Biochemist: The starting design is a 65-residue minibinder against a DUF4087 domain-containing protein from Psychromonas sp. RZ5.

Target: MKYLMLTLSLLASFQLSASERVCGWLDNPSPANLFFTDSEAFWFISAQGKAPLNDASMNLVYAALHDEQQFVRTNVNYGFSCACLTVDKSLETNSITKVYQSEQMTLKTCLEDQTIAEHIPLGLN

Starting binder: MEQLELTEEEKEAYIKAAEKEEGAKVELLIDALQDGDTVIVYYVIKDENGNLVQRRMEVPYNYLN

Modelled complex:
Amino acid sequence: MKYLMLTLSLLASFQLSASERVCGWLDNPSPANLFFTDSEAFWFISAQGKAPLNDASMNLVYAALHDEQQFVRTNVNYGFSCACLTVDKSLETNSITKVYQSEQMTLKTCLEDQTIAEHIPLGLN
Amino acid sequence: MEQLELTEEEKEAYIKAAEKEEGAKVELLIDALQDGDTVIVYYVIKDENGNLVQRRMEVPYNYLN
């Protein structure tokens, strides 16, 4: 029973600490769409037909696209940046469900990590 | 489409081609994708306002030969 009680405590701790910091390409290719691609997967943040995140999360996402010298335009004023986000993820919906912190990185940061760089967004325009 | 593995010489040739097409310095060569008889080259330039802009150009698959 001693080991069982320890394992239950550890599981409860993990459930209460769901956020993680991930780095990758933050992509706003068009008005309704926000995506994030880290070294592990592609994640939805916003898309047509999906409920938006709360205002605080959305503000943090847009803040990580703000530095024009570290933002690549792919369609007029839409485009992508390199960002690190502190987030909750859903594997069931392949989405980011909440953003707690954001930091826009230099483009170089994502380009120097091949597991991220290989996923650089490509625009079709 | 098929992603191409480029030698350093091929990268430089595509950069020069893109610089000629744009009339501007290429800040970054991103990728080259072959789609049948066409290669689509993705790159970044700075526009007149200093903004980074992703561009693409299409060239024949044998452009560098």
């Amino acid at each position: 029973m001693k080991y069982l009680m320890l394992t239950l405590s550890l599981l409860a701790s993990f459930q209460l600490s769901a956020s993680e910091r991930v780095c990758g390409w933050l992509d706003n290719p068009s008005p309704a769409n926000l995506f994030f691609t880290d070294s592990e997967a592609f994640w939805f943040i916003s898309a047509q037909g999906k409920a938006p995140l709360n205002d605080a999360s959305m503000n943090l996402v847009y803040a990580a696209l703000h530095d024009e010298q570290q933002f690549v335009r792919t369609n007029v004023n839409y485009g992508f940046s390199c960002a690190c986000l502190t987030v909750d993820k859903s594997l069931e919906t392949n989405s980011i469900t909440k953003v707690y912190q954001s930091e826009q990185m230099t483009l170089k940061t994502c380009l120097e990590d091949q597991t991220i760089a290989e996923h650089i967004p490509l625009g079709l325009n | 489409m098929e992603q191409l593995e480029l030698t350093e010489e091929e990268k430089e040739a595509y950069i020069k081609a893109a610089e000629k097409e744009e009339g501007a310095k290429v800040e970054l060569l991103i990728d080259a994708l072959q789609d049948g008889d066409t290669v689509i080259v993705y790159y970044v330039i700075k526009d007149e306002n200093g903004n980074l802009v992703q561009r693409r150009m299409e060239v024949p698959y044998n452009y560098l030969n």

How does it sit?

Structural biologist: Its third strand lies along a target strand, where binder L52 and Q54 form backbone hydrogen bonds with target R73. From the other strands, binder L28, I30 and Y42 meet target L111, I120 and L122, respectively. Every residue I number above 65 is the target's, and the rest are the binder's. All structures and binding effects here are computed predictions, not experimental measurements.

Biochemist: What does A13K+R56K do?

Structural biologist: Helical A13 has no lasting target contact, and R56, on the third strand, grazes L124 and N125. The pair is predicted to be tolerated, without gain, so the start remains the running best. K56 brushes only N125, and keeping the positive charge may be enough there.

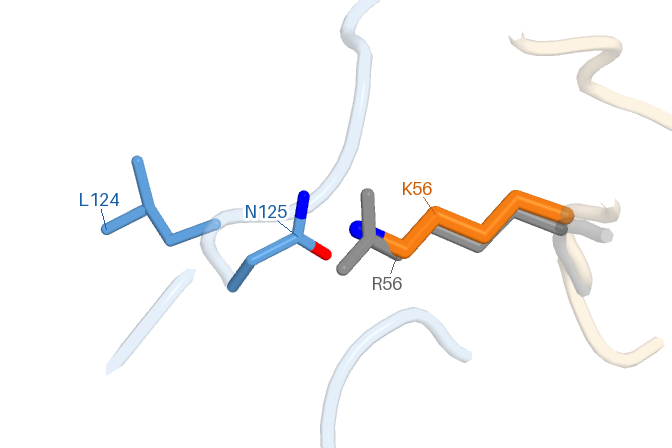
R56K near target L124 and N125, with the old side chain gray, the new one orange and target residues blue. In every panel, a dashed line is a polar contact in that particular model; a bond that most other predictions lack is treated as absent in the text.

Biochemist: And D31Y+D47I+N51S+R56Y?

Structural biologist: N51 rests against R73, which second-strand D47 brushes. First-strand D31 skims L122, and R56 skims the target's tail. The mutant scores far below the start. It cannot be placed reliably, perhaps partly because R73 loses both an acidic neighbour and the reach of N51.

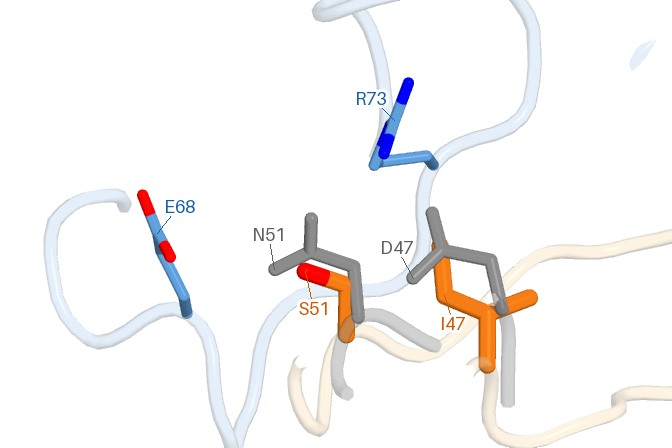
N51S and D47I beside target E68 and R73.

Biochemist: What about V44L+M57I?

Structural biologist: V44, on the second strand, just reaches V72, while M57 has no stable partner on the target. Predicted affinity is much lower. No dependable binding arrangement emerges. Leucine is longer than valine and less inclined to form strands, so it may fit poorly, though M57I could contribute.

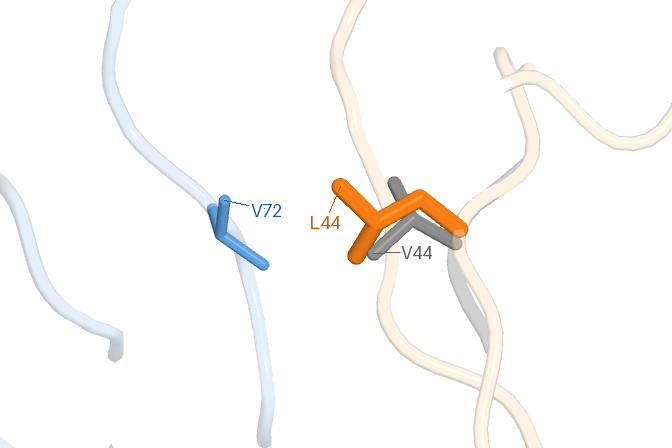
V44L beside target V72.

Biochemist: How does E21K+I30L+D31T+V44L fare?

Structural biologist: Helical E21 is off the interface, I30 sits against I120, and D31 and V44 lightly touch L122 and V72. The predicted effect is strongly negative. L30 keeps I120, T31 and L44 press closer to their partners, and G50 and L52 pick up Q69. However, L52 leaves V72, and Q54 trades its hydrogen bonds to the P121 and G123 backbone for one to L122. The added contacts may come at the expense of better ones.

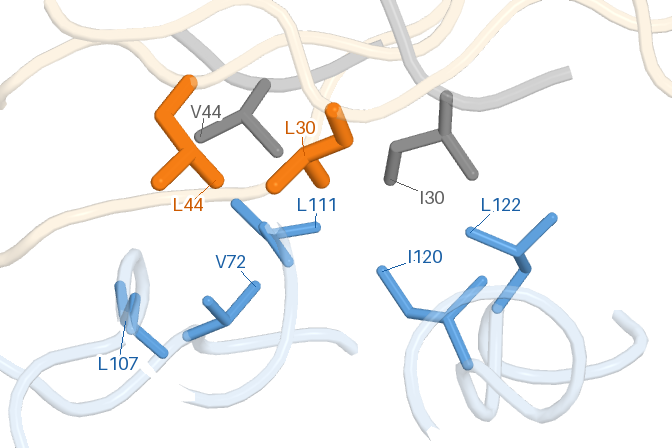
I30L and V44L among target V72, L111, I120 and L122.

Biochemist: What happens with E5K+D31L+N51K+R55K?

Structural biologist: E5 and R55 make no sustained contact, D31 grazes L122, and N51 leans on R73. These substitutions are predicted to be severely damaging. The binder's position becomes uncertain, and repulsion between K51 and R73 is one plausible cause.

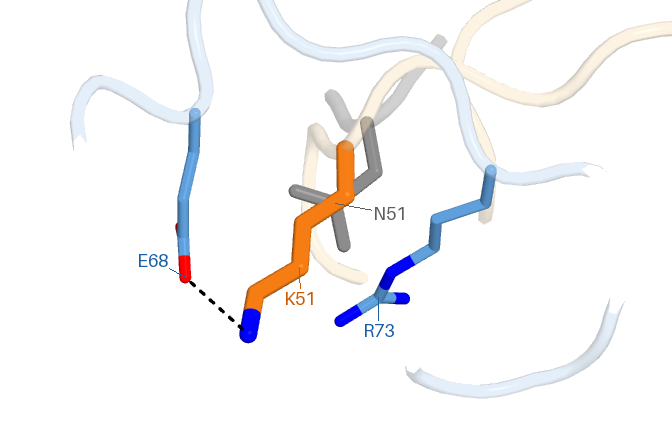
N51K near target E68 and R73.

Biochemist: And Y42Q+N51W+L52F+R56K?

Structural biologist: Y42, N51 and L52 lie against L122, R73 and V72, with R56 at the fringe. The mutant scores far below the running best. With no trustworthy complex, I can only suggest that removing the ring beside L122, or crowding the paired strands, is costly.

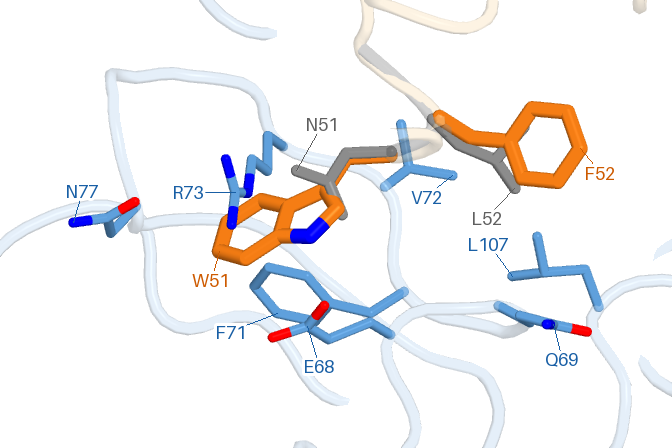
L52F and N51W laid onto the earlier design's pose, near target E68, V72 and R73.

Biochemist: What does L33K+R56N do?

Structural biologist: First-strand L33 brushes L122, and R56 brushes L124 and N125. The pair is predicted to diminish binding. K33 settles against L122, while N56 retains only a faint touch on N125. A charge beside a hydrophobic residue, or a shorter, neutral residue at 56, could be responsible.

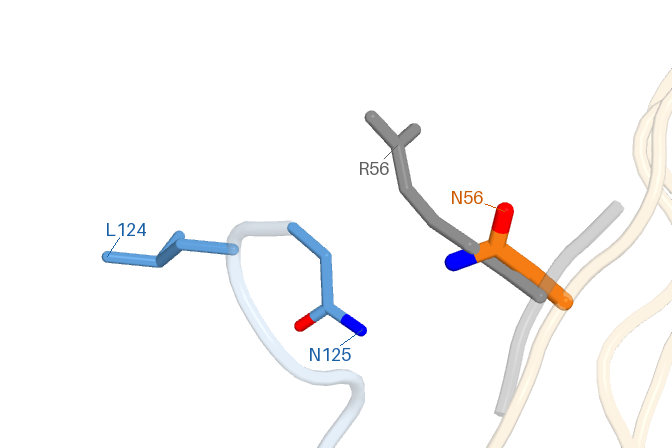
R56N near target L124 and N125.

Biochemist: How about L52V+Q54K?

Structural biologist: Both residues pair with the R73 backbone. L52 also covers V72, while Q54 rests on T74 and hydrogen-bonds to the backbone of P121 and G123. Predicted affinity is far lower. No convincing placement remains. Lysine probably cannot reproduce the amide's bridge to that target loop, and valine offers V72 less surface.

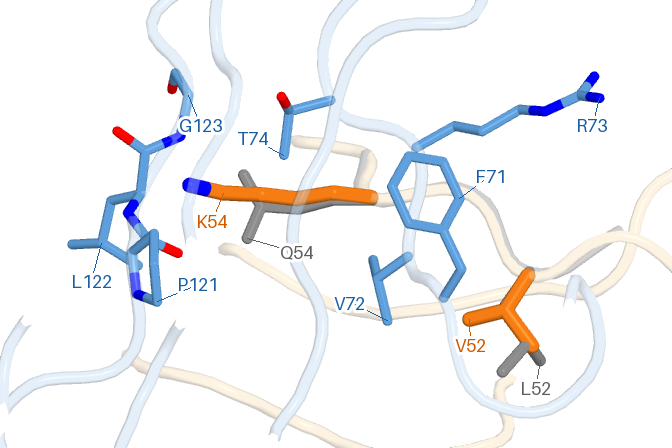
Q54K and L52V laid onto the earlier design's pose, near target V72, T74, P121 and G123.

Biochemist: And I30N+N51D?

Structural biologist: I30 meets I120, and N51 meets R73. The predicted effect is heavily negative. The binding mode is unresolved. Aspartate might seem suited to R73, but a polar asparagine facing I120 likely sacrifices hydrophobic packing.

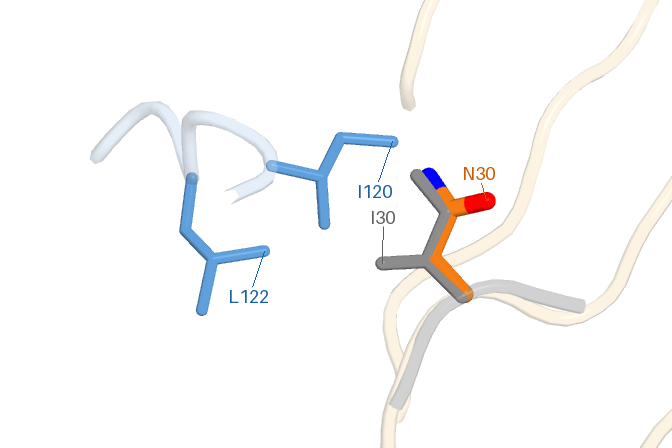
I30N laid onto the earlier design's pose, beside target I120 and L122.

Biochemist: What about Y42I+N51L?

Structural biologist: Second-strand Y42 lies on L122, and third-strand N51 on R73. This mutant is predicted to boost binding and becomes the running best. I42 touches both L122 and L124, L51 spans E68 and R73, and V44 closes on V72, although Q54 loses its bond to G123. Leucine may suit the aliphatic stems of those two charged residues, but either substitution could supply the gain.

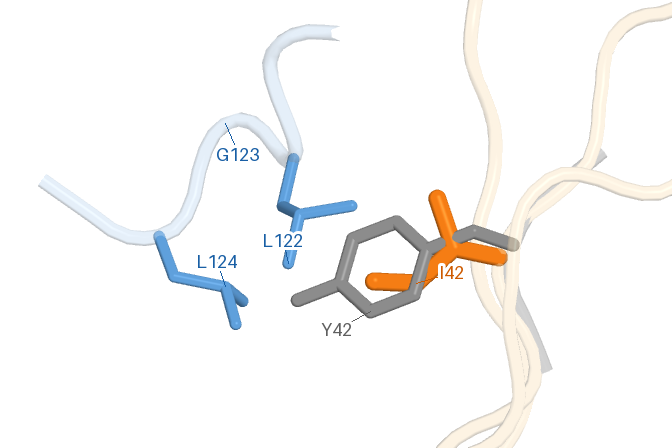
Y42I beside target L122, G123 and L124.

Biochemist: From there, what does L52F+R56K do?

Structural biologist: L52 covers V72 and pairs with R73, and R56 now hydrogen-bonds to the G123 backbone. Predicted affinity is about the same, so neither substitution is kept. F52 preserves its contacts and adds L107, while K56 keeps the bond and lies along G123 and L124. Both apparently do their predecessors' jobs, which casts suspicion on Y42Q or N51W in the earlier mutant containing this pair.

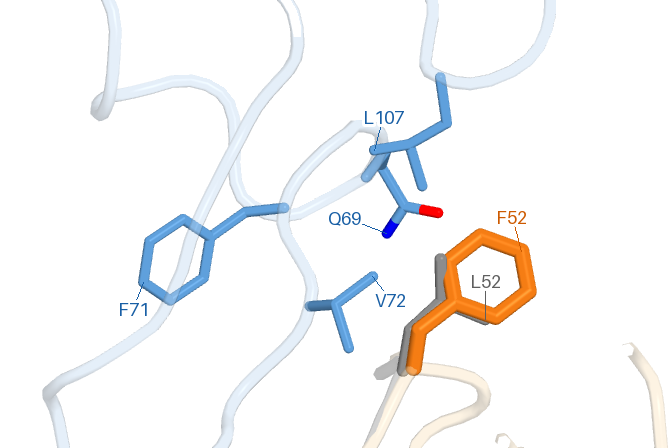
L52F among target Q69, F71, V72 and L107.

Biochemist: And E10Q+L28W+D31N+I42Y?

Structural biologist: Helical E10 is outside the interface, first-strand L28 meets L111, D31 skims L122, and I42 contacts L122 and L124. The combination scores above the running best and replaces it. W28 bridges V72 and L111, N31 still skims L122, and the restored Y42 contacts L122 alone. Q54 regains G123, while V44 eases off V72. The broad indole may cover this hydrophobic patch better, though its contribution is not isolated.

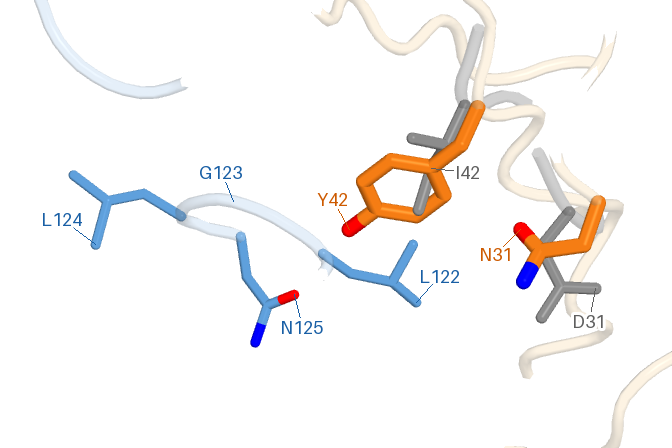
I42Y and D31N near target L122, G123, L124 and N125.

Biochemist: How does D47R+G50N+L52I+Q54G fare?

Structural biologist: D47 now has no persistent contact, G50 grazes Q69, and L52 and Q54 hold the strand pairing. The mutant is predicted to be highly damaging. It finds no well-defined position. Glycine removes the side chain linking T74 to the target loop and may also loosen the strand.

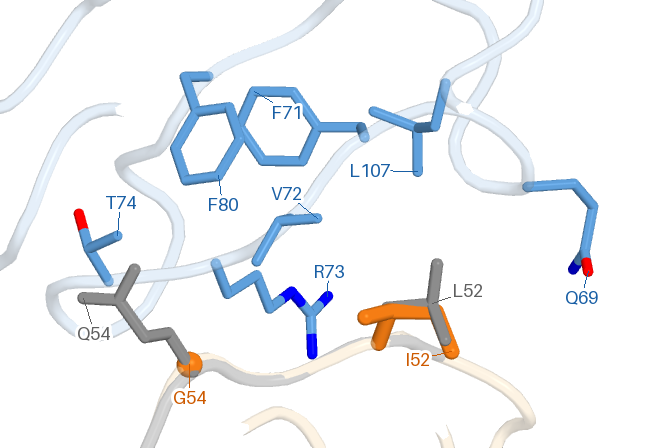
Q54G and L52I laid onto the earlier design's pose, near target V72, R73, T74 and F80.

Biochemist: What happens with N31I+Y42Q+L52W+V53W?

Structural biologist: Y42 and, faintly, N31 touch L122. L52 lies along V72 and R73, which V53 only skims. The mutant scores far below the running best. Its docking is uncertain. Adjacent tryptophans may crowd the paired strands, and glutamine again removes the hydrophobic surface at 42.

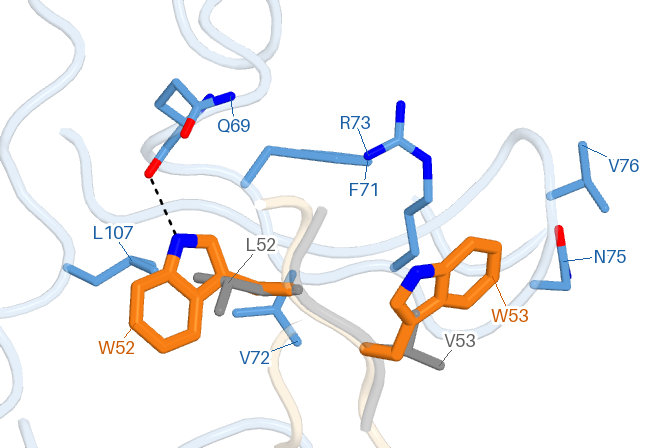
L52W and V53W near target F71, V72, R73 and L107.

Biochemist: And L33M+V53A?

Structural biologist: Both make glancing contacts, L33 with L122 and V53 with V72 and R73. The predicted effect is roughly neutral, and the running best stays. M33 drifts out of contact, while A53 keeps its light touches, suggesting that neither original side chain contributes much.

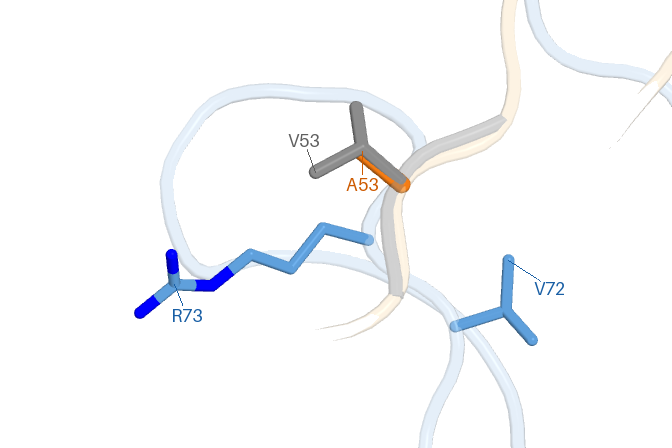
V53A beside target V72 and R73.

Biochemist: What about L33F+D47Y+L52I+Q54E?

Structural biologist: L33 skims L122, D47 is out of contact, L52 covers V72, and Q54 links T74 with P121 and G123. Predicted affinity is much lower. The binder shifts, keeping its strand pairing. F33 and E54 lean on L122 and I52 adds Q69, but the P121 bond and L51's contact with E68 disappear. Charged glutamate lacks glutamine's side-chain hydrogen-bond donor, which may explain part of the loss.

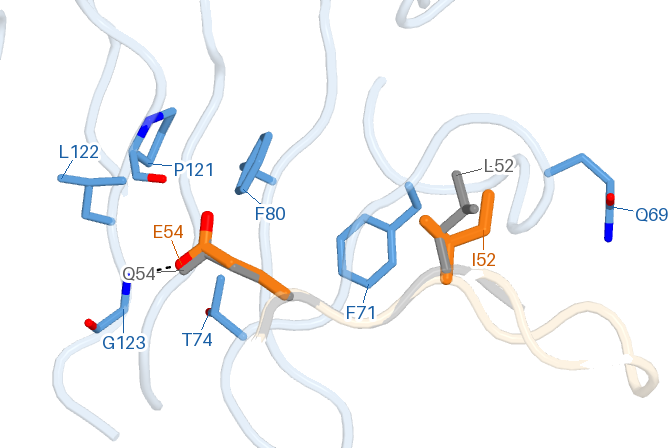
Q54E and L52I near target Q69, T74, P121, L122 and G123.

Biochemist: What does V44L+R56K do?

Structural biologist: V44 just reaches V72, and R56 here hydrogen-bonds to the L124 backbone. The pair is predicted to diminish binding sharply. L44 presses on V72, W28 loses that contact, and K56 only brushes L124 and N125. Since earlier mutants tolerate R56K, I suspect leucine gets in its neighbours' way, though the lost bond may matter too.

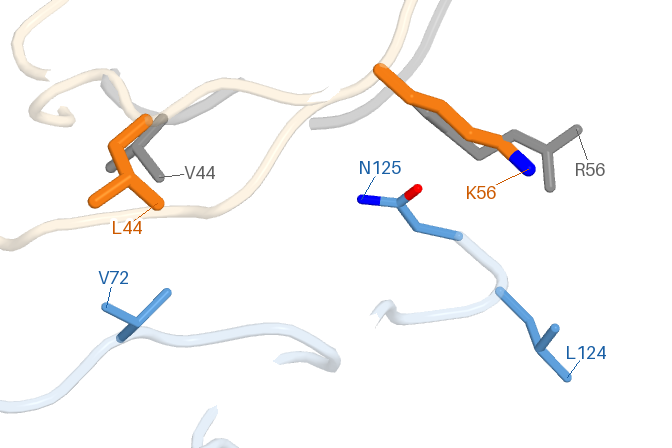
R56K and V44L with target V72, L124 and N125.

Biochemist: And D47N+R56M?

Structural biologist: D47 has no regular target partner, while R56 bonds to the L124 backbone. The predicted effect is strongly negative. N47 stays out of contact, and M56 rests on N125 without that bond. Losing arginine's donors and charge may hurt, but the contacts cannot explain any role for D47N.

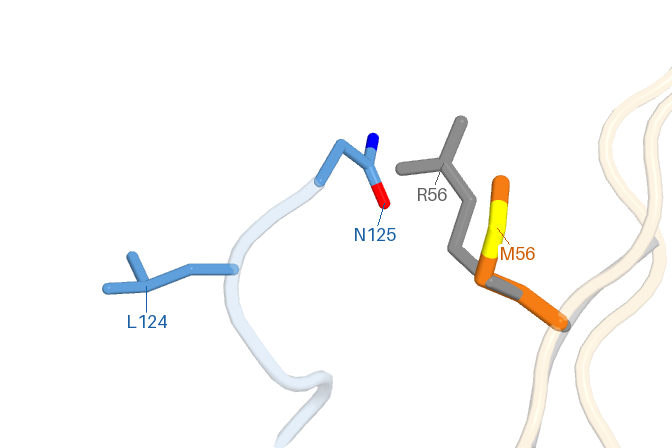
R56M beside target L124 and N125.

Biochemist: Which design comes out best overall?

Structural biologist: The one carrying E10Q+L28W+D31N+N51L, with tyrosine back at 42. It scores far above the start, and its interface is predicted with confidence.

Final binder: MEQLELTEEQKEAYIKAAEKEEGAKVEWLINALQDGDTVIVYYVIKDENGLLVQRRMEVPYNYLN

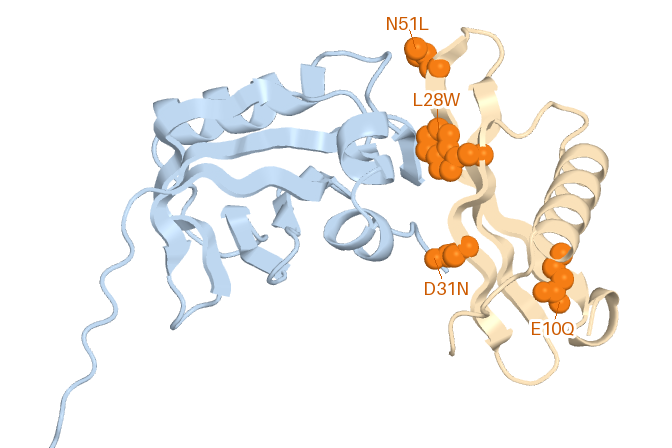
The final complex, with the target pale blue, the binder pale orange and side chains that differ from the start as orange spheres.

Biochemist: So what does this target want from a binder?

Structural biologist: The predictions favor a strand paired with target R73 through binder positions 52 and 54, with leucine or phenylalanine at 52 covering V72 and glutamine at 54 reaching the P121 and G123 backbone. Around that, they favor fitted hydrophobic contacts: tryptophan at 28 across V72 and L111, isoleucine at 30 on I120, tyrosine or isoleucine at 42 on L122, and leucine at 51 along E68 and R73. At 56, arginine, or sometimes lysine, suits the target's tail.

They disfavor mutants that replace Q54, I30 or D47, enlarge V44 to leucine, put glutamine at 42, place a charge at 51 or remove the charge at 56. All these substitutions come in combinations, so each single-position preference remains an inference.